Editing a nanobody against an NlpC/P60 family protein

The starting design was a nanobody (VHH) of 113 residues, and the modelling found no dependable way to seat it on its target, an NlpC/P60 family protein from Bradyrhizobium. No binding measurements enter this account; every structure and outcome was computed.

Target sequence: MKSISSDMIPEHFWGIRYDQNHDPNTPTLPSISESPNCQNFAYSLLKHVGCEVSPFRSSNLWQDSNETHVVTDELRALDLLLFNRTKNPWGAHVALYLGDDRAIHLSKKQSEPVIWPLAQFRELAEYRIFIGAKRLRSIAVSP

Starting binder sequence: QVQLQESGGGLVQPGGSLRLSCAASGTTIKNHPMGWYRQAPGKERELVASIISEDLALYAESVEGRFTISRDNVKNTLYLQMNSLKPEDTAMYYCRDFDDDSWGQGTQVTVSS

In silico complex, binder last:
């Protein structure tokens, strides 16, 4: 079984709170340390296990073909999941797949990190369309 | 203080196997995400394998299927089993604990043709 349980998430990640002063739709891409949002939270978890990815906004993440590829097979733990009200990747919500039909995400509404079954995302209008998943092509090294 | 000490490197022929060990002291590594890195002469240090949990490990594409990362919680030791070694695997190999961002001193692996 290839999944990540909640007790494997380092305690300090659970203390991260959505930065109410930064909207994902702002013209500047906030740093991970300065403005936690859905994608920066996911990227920080990836970095914690040695998987570095550029701090893409959601639409750039979807369009990227250098560091990531679109997942066309079964989801795997650490896949980046994109949800939106429509199929448009602009402004899409990003969650990190943990395996076993569960994803961790940081949202403005929840304000704190939460693990949801994938079905729970579809219960909300803003997440009802699963655009797709992106997988890192290779493990990045950060000296 | 946390200390990580690698061992098990050496000279091996292509197609051979080695097992690297990373003994930890000053911390208990159970449930810590950890990794093995390598650095060949003139190249940047690269992640080779990462263990996130006992059920989940990630591998660089260049070593997938040949290398296996594992951990013995009783011995407080991280391992890298390296099979089907190639000359391009020649490098200094380093152990890293991601929780406290500590590094070992490295152990040299040389695969000679």
């Amino acid at each position: 079984m290839k999944s990540i349980s909640s007790d494997m998430i380092p305690e300090h990640f659970w203390g991260i709170r959505y930065d109410q002063n930064h909207d994902p739709n702002t013209p500047t891409l906030p740093s991970i340390s300065e403005s936690p949002n859905c994608q920066n939270f996911a990227y920080s978890l990836l970095k914690h296990v040695g998987c570095e990815v550029s701090p893409f906004r959601s639409s750039n993440l979807w369009q990227d073909s250098n560091e990531t590829h679109v997942v066309t097979d079964e989801l795997r733990a650490l896949d980046l999941l994109l949800f939106n009200r429509t199929k448009n990747p602009w402004g899409a919500h990003v969650a990190l797949y943990l395996g076993d039909d569960r994803a961790i995400h940081l949202s403005k509404k929840q304000s704190e990190p939460v693990i949801w079954p994938l079905a729970q995302f579809r219960e909300l209008a803003e997440y009802r369309i699963f655009i797709g998943a992106k997988r890192l092509r290779s493990i990045a090294v950060s000296p | 203080q946390v200390q990580l000490q690698e061992s098990g490197g050496g000279l091996v022929q292509p197609g051979g196997s080695l097992r690297l060990s990373c003994a930890a002291s000053g911390t208990t590594i159970k449930n810590h995400p950890m990794g093995w890195y390598r650095q060949a002469p003139g190249k940047e240090r690269e992640l080779v394998a990462s263990i996130i949990s006992e059920d989940l490990a990630l591998y660089a594409e260049s070593v997938e299927g040949r290398f296996t990362i594992s951990r013995d919680n009783v011995k407080n030791t991280l391992y890298l089993q390296m099979n089907s070694l190639k000359p391009e695997d020649t490098a200094m190999y380093y152990c890293r604990d991601f929780d406290d961002d500590s590094w070992g001193q490295g152990t040299q692996v040389t695969v000679s043709s």

Residues are numbered sequentially along each chain, without an antibody numbering scheme. Each step edited the best design so far, called the reference, and was compared with it.

1. The binder edits I52Y and L58F, both in CDR2, placed the design below the reference in predicted binding. Two aliphatic side chains became larger aromatic ones. Neither design had a trustworthy pose, so contacts could not explain the drop, and the starting design remained the reference.

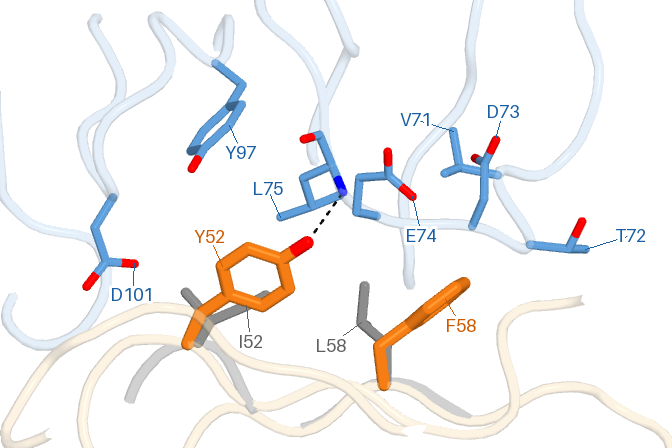
I52Y and L58F near target residues V71 to L75, Y97 and D101, with the old binder laid onto the new pose; close-ups show old side chains in gray, new ones in orange and target residues in blue. In every panel, a dashed line is a polar contact in that particular model; the text follows the consensus of the predictions, so the two can differ.

2. With L58V alone, the binder was predicted to hold the target more avidly. A defined pose appeared, with binder V58 resting against I139 and V141 on a target strand. Valine is shorter than leucine and favors an extended backbone, which may have helped CDR2 lie along this hydrophobic stretch. The edit was carried forward.

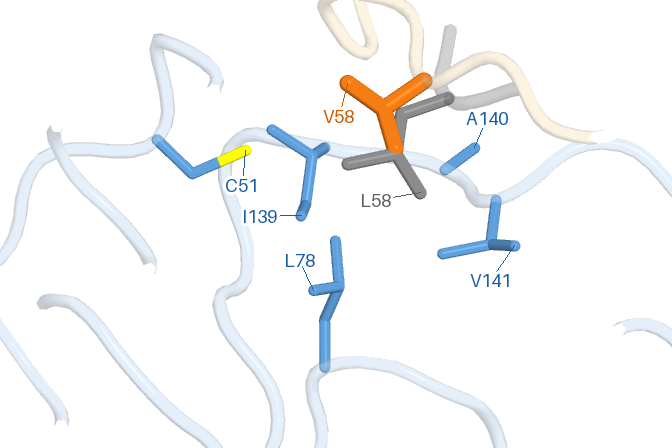
L58V with target residues C51, L78, I139, A140 and V141.

3. For D55Q in CDR2 and F98W in CDR3, predicted binding went down sharply. In the reference, the backbone of binder D55 had hydrogen-bonded to target K2, and binder F98 had lain over target H48, V49 and G50 at the end of a helix. The variant had no reliable pose. Tryptophan may have been too bulky there, or the lost negative charge may have mattered; the pair was discarded without separating the two.

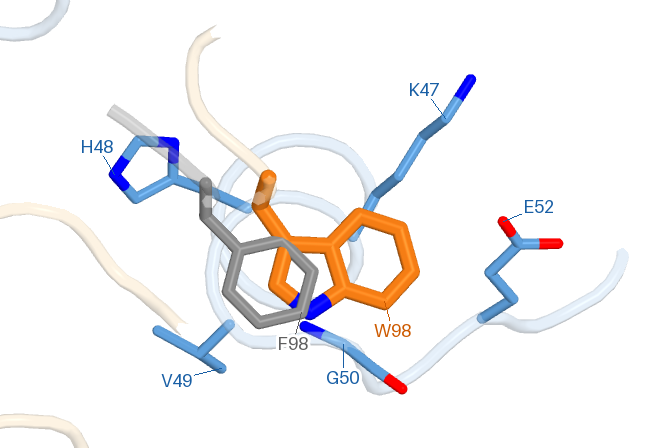
F98W with target residues K47, H48, V49, G50 and E52.

4. Owing to L56T in CDR2 and D99R in CDR3, the modelled complex weakened greatly. Binder L56 had touched target K2 and I4, while binder D99 had hydrogen-bonded to target H48. One edit reduced the hydrophobic surface and the other reversed a charge. Either could have accounted for the pose becoming uncertain, and neither was kept.

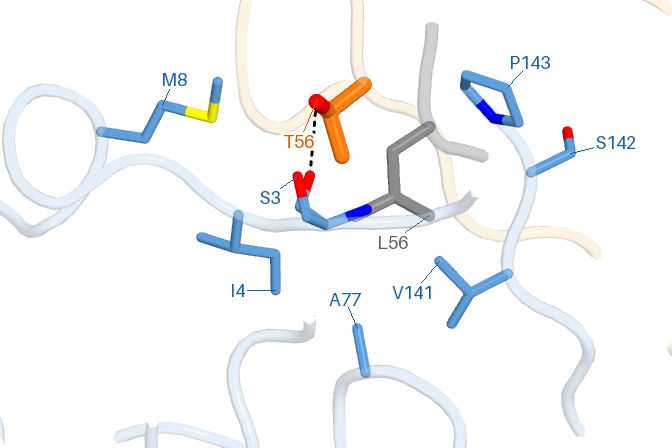
L56T with target residues including I4, M8, A77 and V141.

5. The CDR2 edits S53E and Y59H placed the design above the reference in predicted binding. Binder S53 had only touched target M8. The longer E53 kept that contact, reached target I4, and hydrogen-bonded to target S5 twice over, to its backbone and its side chain. Binder H59 retained the backbone-to-backbone bond that Y59 had made with target A140, and binder P33 gained contact with target M8. The new bonds made glutamate a plausible source of the gain, although it was not tested alone. Both edits were carried forward.

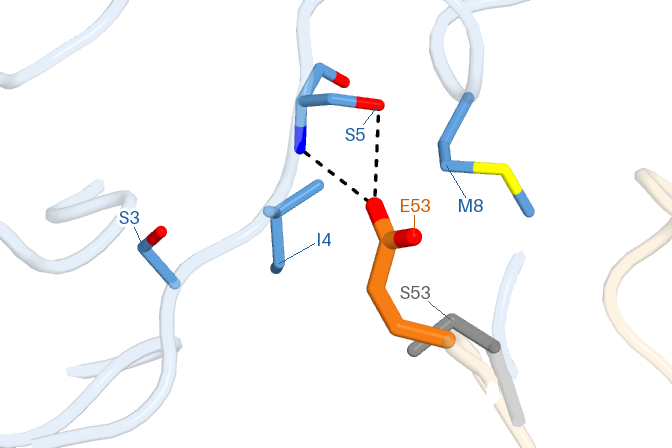
S53E with target residues S3, I4, S5 and M8.

6. With P33Y in CDR1 and I52V in CDR2, the binder was expected to bind far less avidly. Binder P33 had rested on target M8, and binder I52 had bridged target I4 and V49. No dependable pose remained. Tyrosine may have crowded the interface, or valine may have been too short to span both hydrophobic partners. The reference stood.

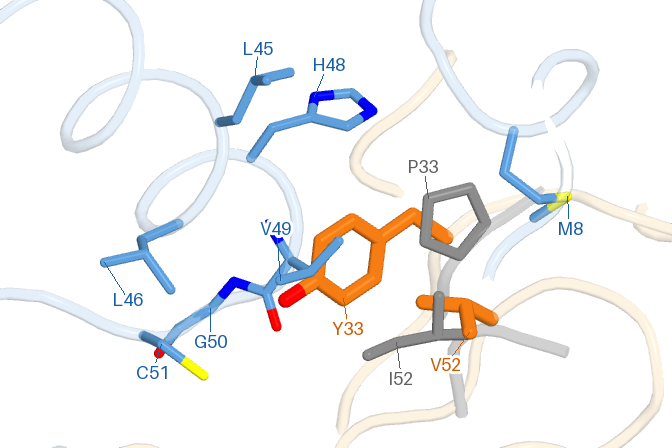
P33Y and I52V near target residues M8, H48, V49 and G50, with the variant laid onto the earlier design's pose.

7. For L56N and F98I, predicted binding fell steeply. Binder L56 had been nestled against target K2, I4 and A77, and binder F98 against target H48, V49 and G50. Asparagine put a polar amide in a largely hydrophobic spot, while isoleucine replaced a flat ring with a branched chain. The variant could not be placed reliably, either edit might have been responsible, and both were dropped.

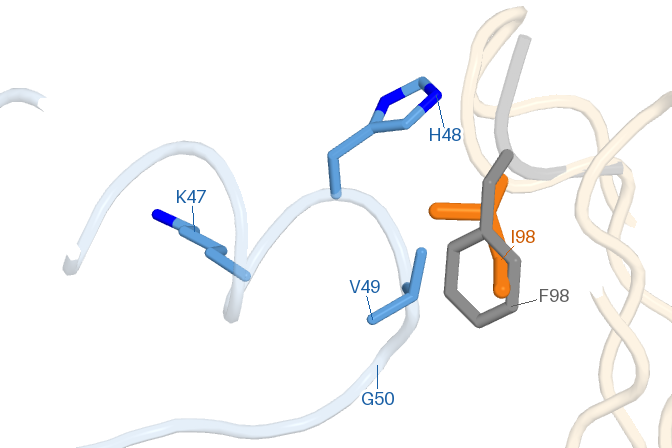
F98I near target residues K47, H48, V49 and G50, with the variant laid onto the earlier design's pose.

8. Owing to D99L alone, the computed complex became much weaker. Leucine could not make the side-chain hydrogen bond that binder D99 had offered target H48, and the pose became uncertain. This suggested that a small acidic residue suited the position, through that bond or through an effect on the shape of CDR3. Aspartate stayed.

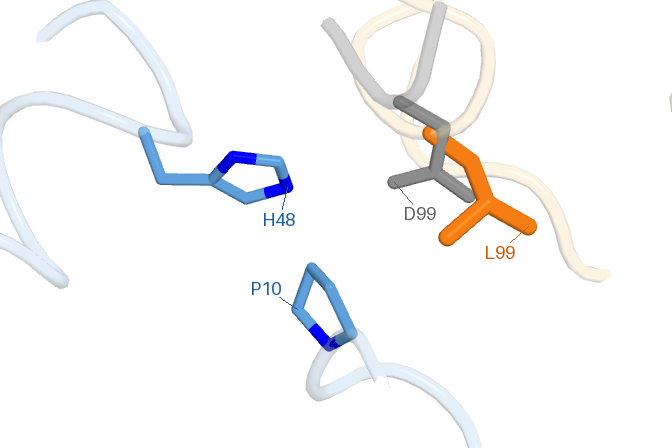
D99L with target residues P10 and H48.

9. The edit H59L left the design about level with the reference in predicted binding. Binder L59 made the same backbone-to-backbone bond with target A140 as histidine had. Such a bond uses only main-chain atoms, which probably explains why a chemically different side chain was tolerated. With no clear gain, H59 was retained.

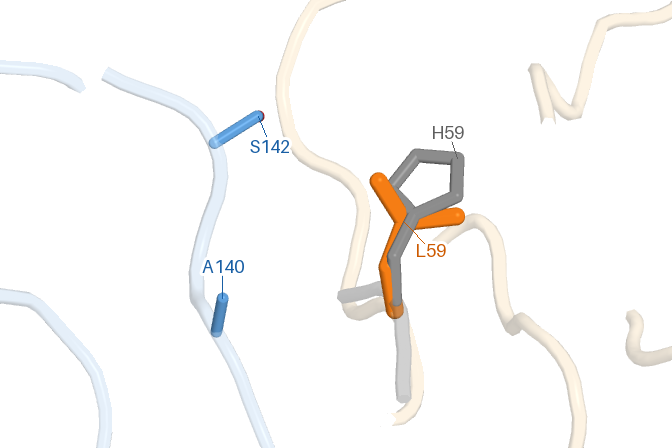
H59L with target residues A140 and S142.

10. With F98E, the binder was predicted to bind far less avidly. A charged carboxylate replaced the ring that had covered target H48, V49 and G50, and no convincing pose was found. Unlike steps 3 and 7, this step isolated the position. It suggested that this helix end was better served by a nonpolar face than by an acid, and F98 stayed.

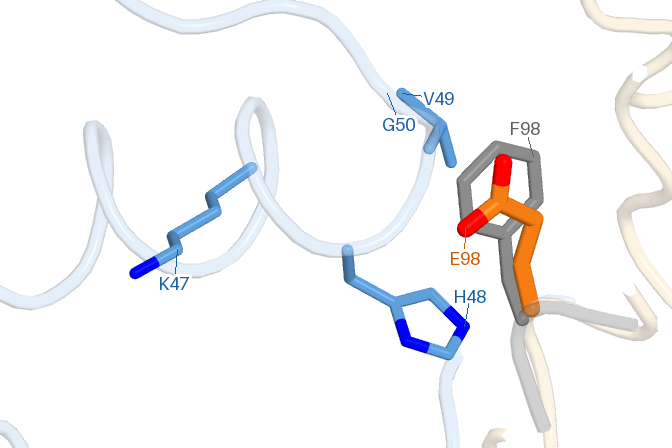
F98E with target residues K47, H48, V49 and G50.

11. For P33V in CDR1 and A57L in CDR2, predicted binding went up by a large margin. Binder P33 had touched target M8, whereas V33 met the hydrophobic target V49. Binder L57 kept alanine's backbone-to-backbone bond with target S142, added another hydrogen bond from its backbone, and leaned against that serine. The backbone of binder D55 also bonded to target S142.

Some contacts disappeared: binder E53 with target I4, binder V58 with target C51, and the bond from binder D99 to target H48, which was therefore dispensable in this design. Better packing and firmer backbone pairing may have outweighed these losses, though neither edit could be credited separately. Both were carried forward.

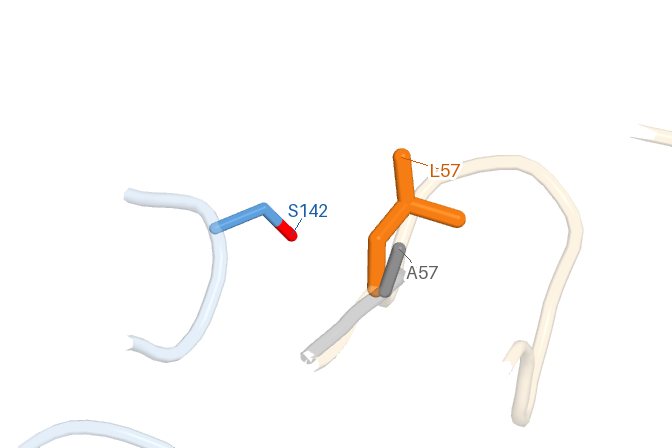
A57L with target residue S142.

12. Owing to S50Y in CDR2, the modelled complex weakened severely. The small hydroxyl side chain of binder S50 had hydrogen-bonded to the backbone of target V49, and the variant had no secure pose. Tyrosine also has a hydroxyl, but carries it beyond a large ring that probably could not fit so near the target's main chain. Serine was retained.

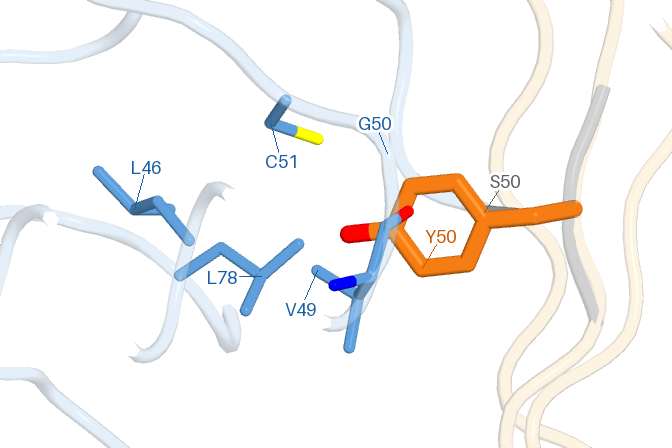
S50Y near target residues L46, V49, G50, C51 and L78, with the variant laid onto the earlier design's pose.

13. The edit H59R placed the design below the reference in predicted binding. Binder R59 preserved the backbone bond with target A140 and added a hydrogen bond to target S142, while binder V58 regained target C51. However, binder D55 and L57 each lost a backbone hydrogen bond to S142. Arginine may have competed for that serine, showing how a new bond can cost existing ones. H59 stayed.

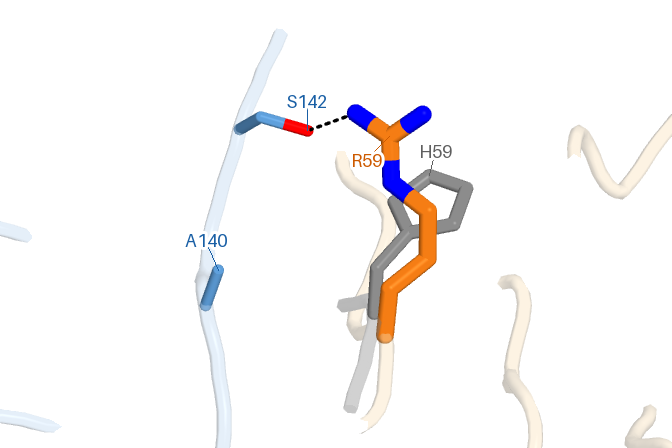
H59R with target residues A140 and S142.

14. With I52T, the binder was expected to bind much less avidly. Binder I52 had touched both target I4 and V49, but the smaller, more polar threonine kept only V49, and the pose shifted. Binder E53 exchanged its bonds to target S5 for one to target H48, and binder V33 lost target V49. New contacts from binder E54 to target M8 and binder V58 to target V49 evidently did not compensate. Isoleucine, which was kept, seemed to hold the pose by bridging two parts of the target.

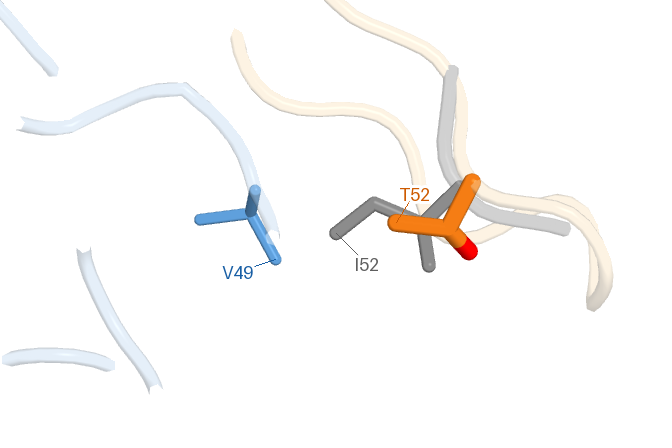
I52T with target residue V49, with the old binder laid onto the new pose.

15. For F98Y and D99E, predicted binding dropped steeply. Binder Y98 covered target H48, V49 and G50 as phenylalanine had. Binder D99 had only grazed target H48, and E99 found no lasting partner. Elsewhere, binder D55 lost its backbone bond to target S142. These modest changes did not explain so large a fall, and neither edit was kept.

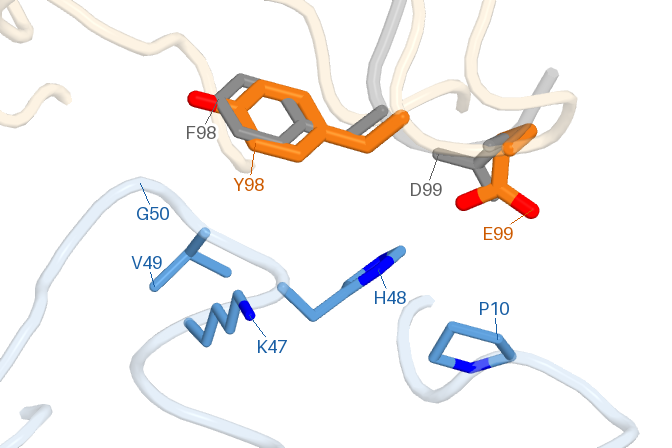
F98Y and D99E with target residues P10, K47, H48, V49 and G50.

The best design overall came from step 11. It carried P33V, S53E, A57L, L58V and Y59H, had a confidently modelled interface, and was predicted to bind far better than the starting design.

Final binder sequence: QVQLQESGGGLVQPGGSLRLSCAASGTTIKNHVMGWYRQAPGKERELVASIIEEDLLVHAESVEGRFTISRDNVKNTLYLQMNSLKPEDTAMYYCRDFDDDSWGQGTQVTVSS

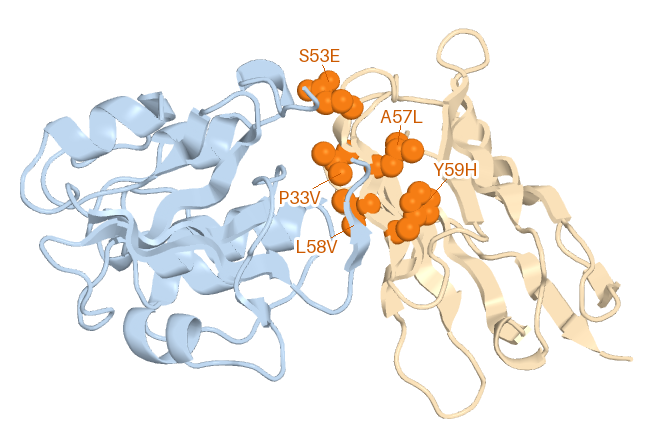
The whole final complex, with the target in pale blue, the binder in pale orange and the side chains that differ from the start as orange spheres.

The predictions favored a binder that paired its backbone with the target's stretch from S138 to S142. Binder L57, H59 and framework E61 bonded main chain to main chain with target S142, A140 and S138, respectively, while binder V58 rested on target I139 and framework E64 on target A140. Position 58 did better with valine than leucine. Position 59 accepted histidine or leucine, but fared worse with arginine.

They also favored hydrophobic cover around target I4 and V49. Binder I52 bridged the two, with V33 on V49, L56 on I4 and A77, F98 over H48 to G50, and framework L47 on G50. Polar side chains suited places where they had specific partners: a small serine at binder position 50 for the backbone of target V49, and a longer glutamate at 53 for target S5.

Single edits argued against a bulky ring at 50, a smaller polar residue at 52, an acid at 98 and leucine at 99. Every replacement of L56, F98 or D99 was predicted to do far worse, though most came in pairs, so keeping those residues was the choice the predictions best supported.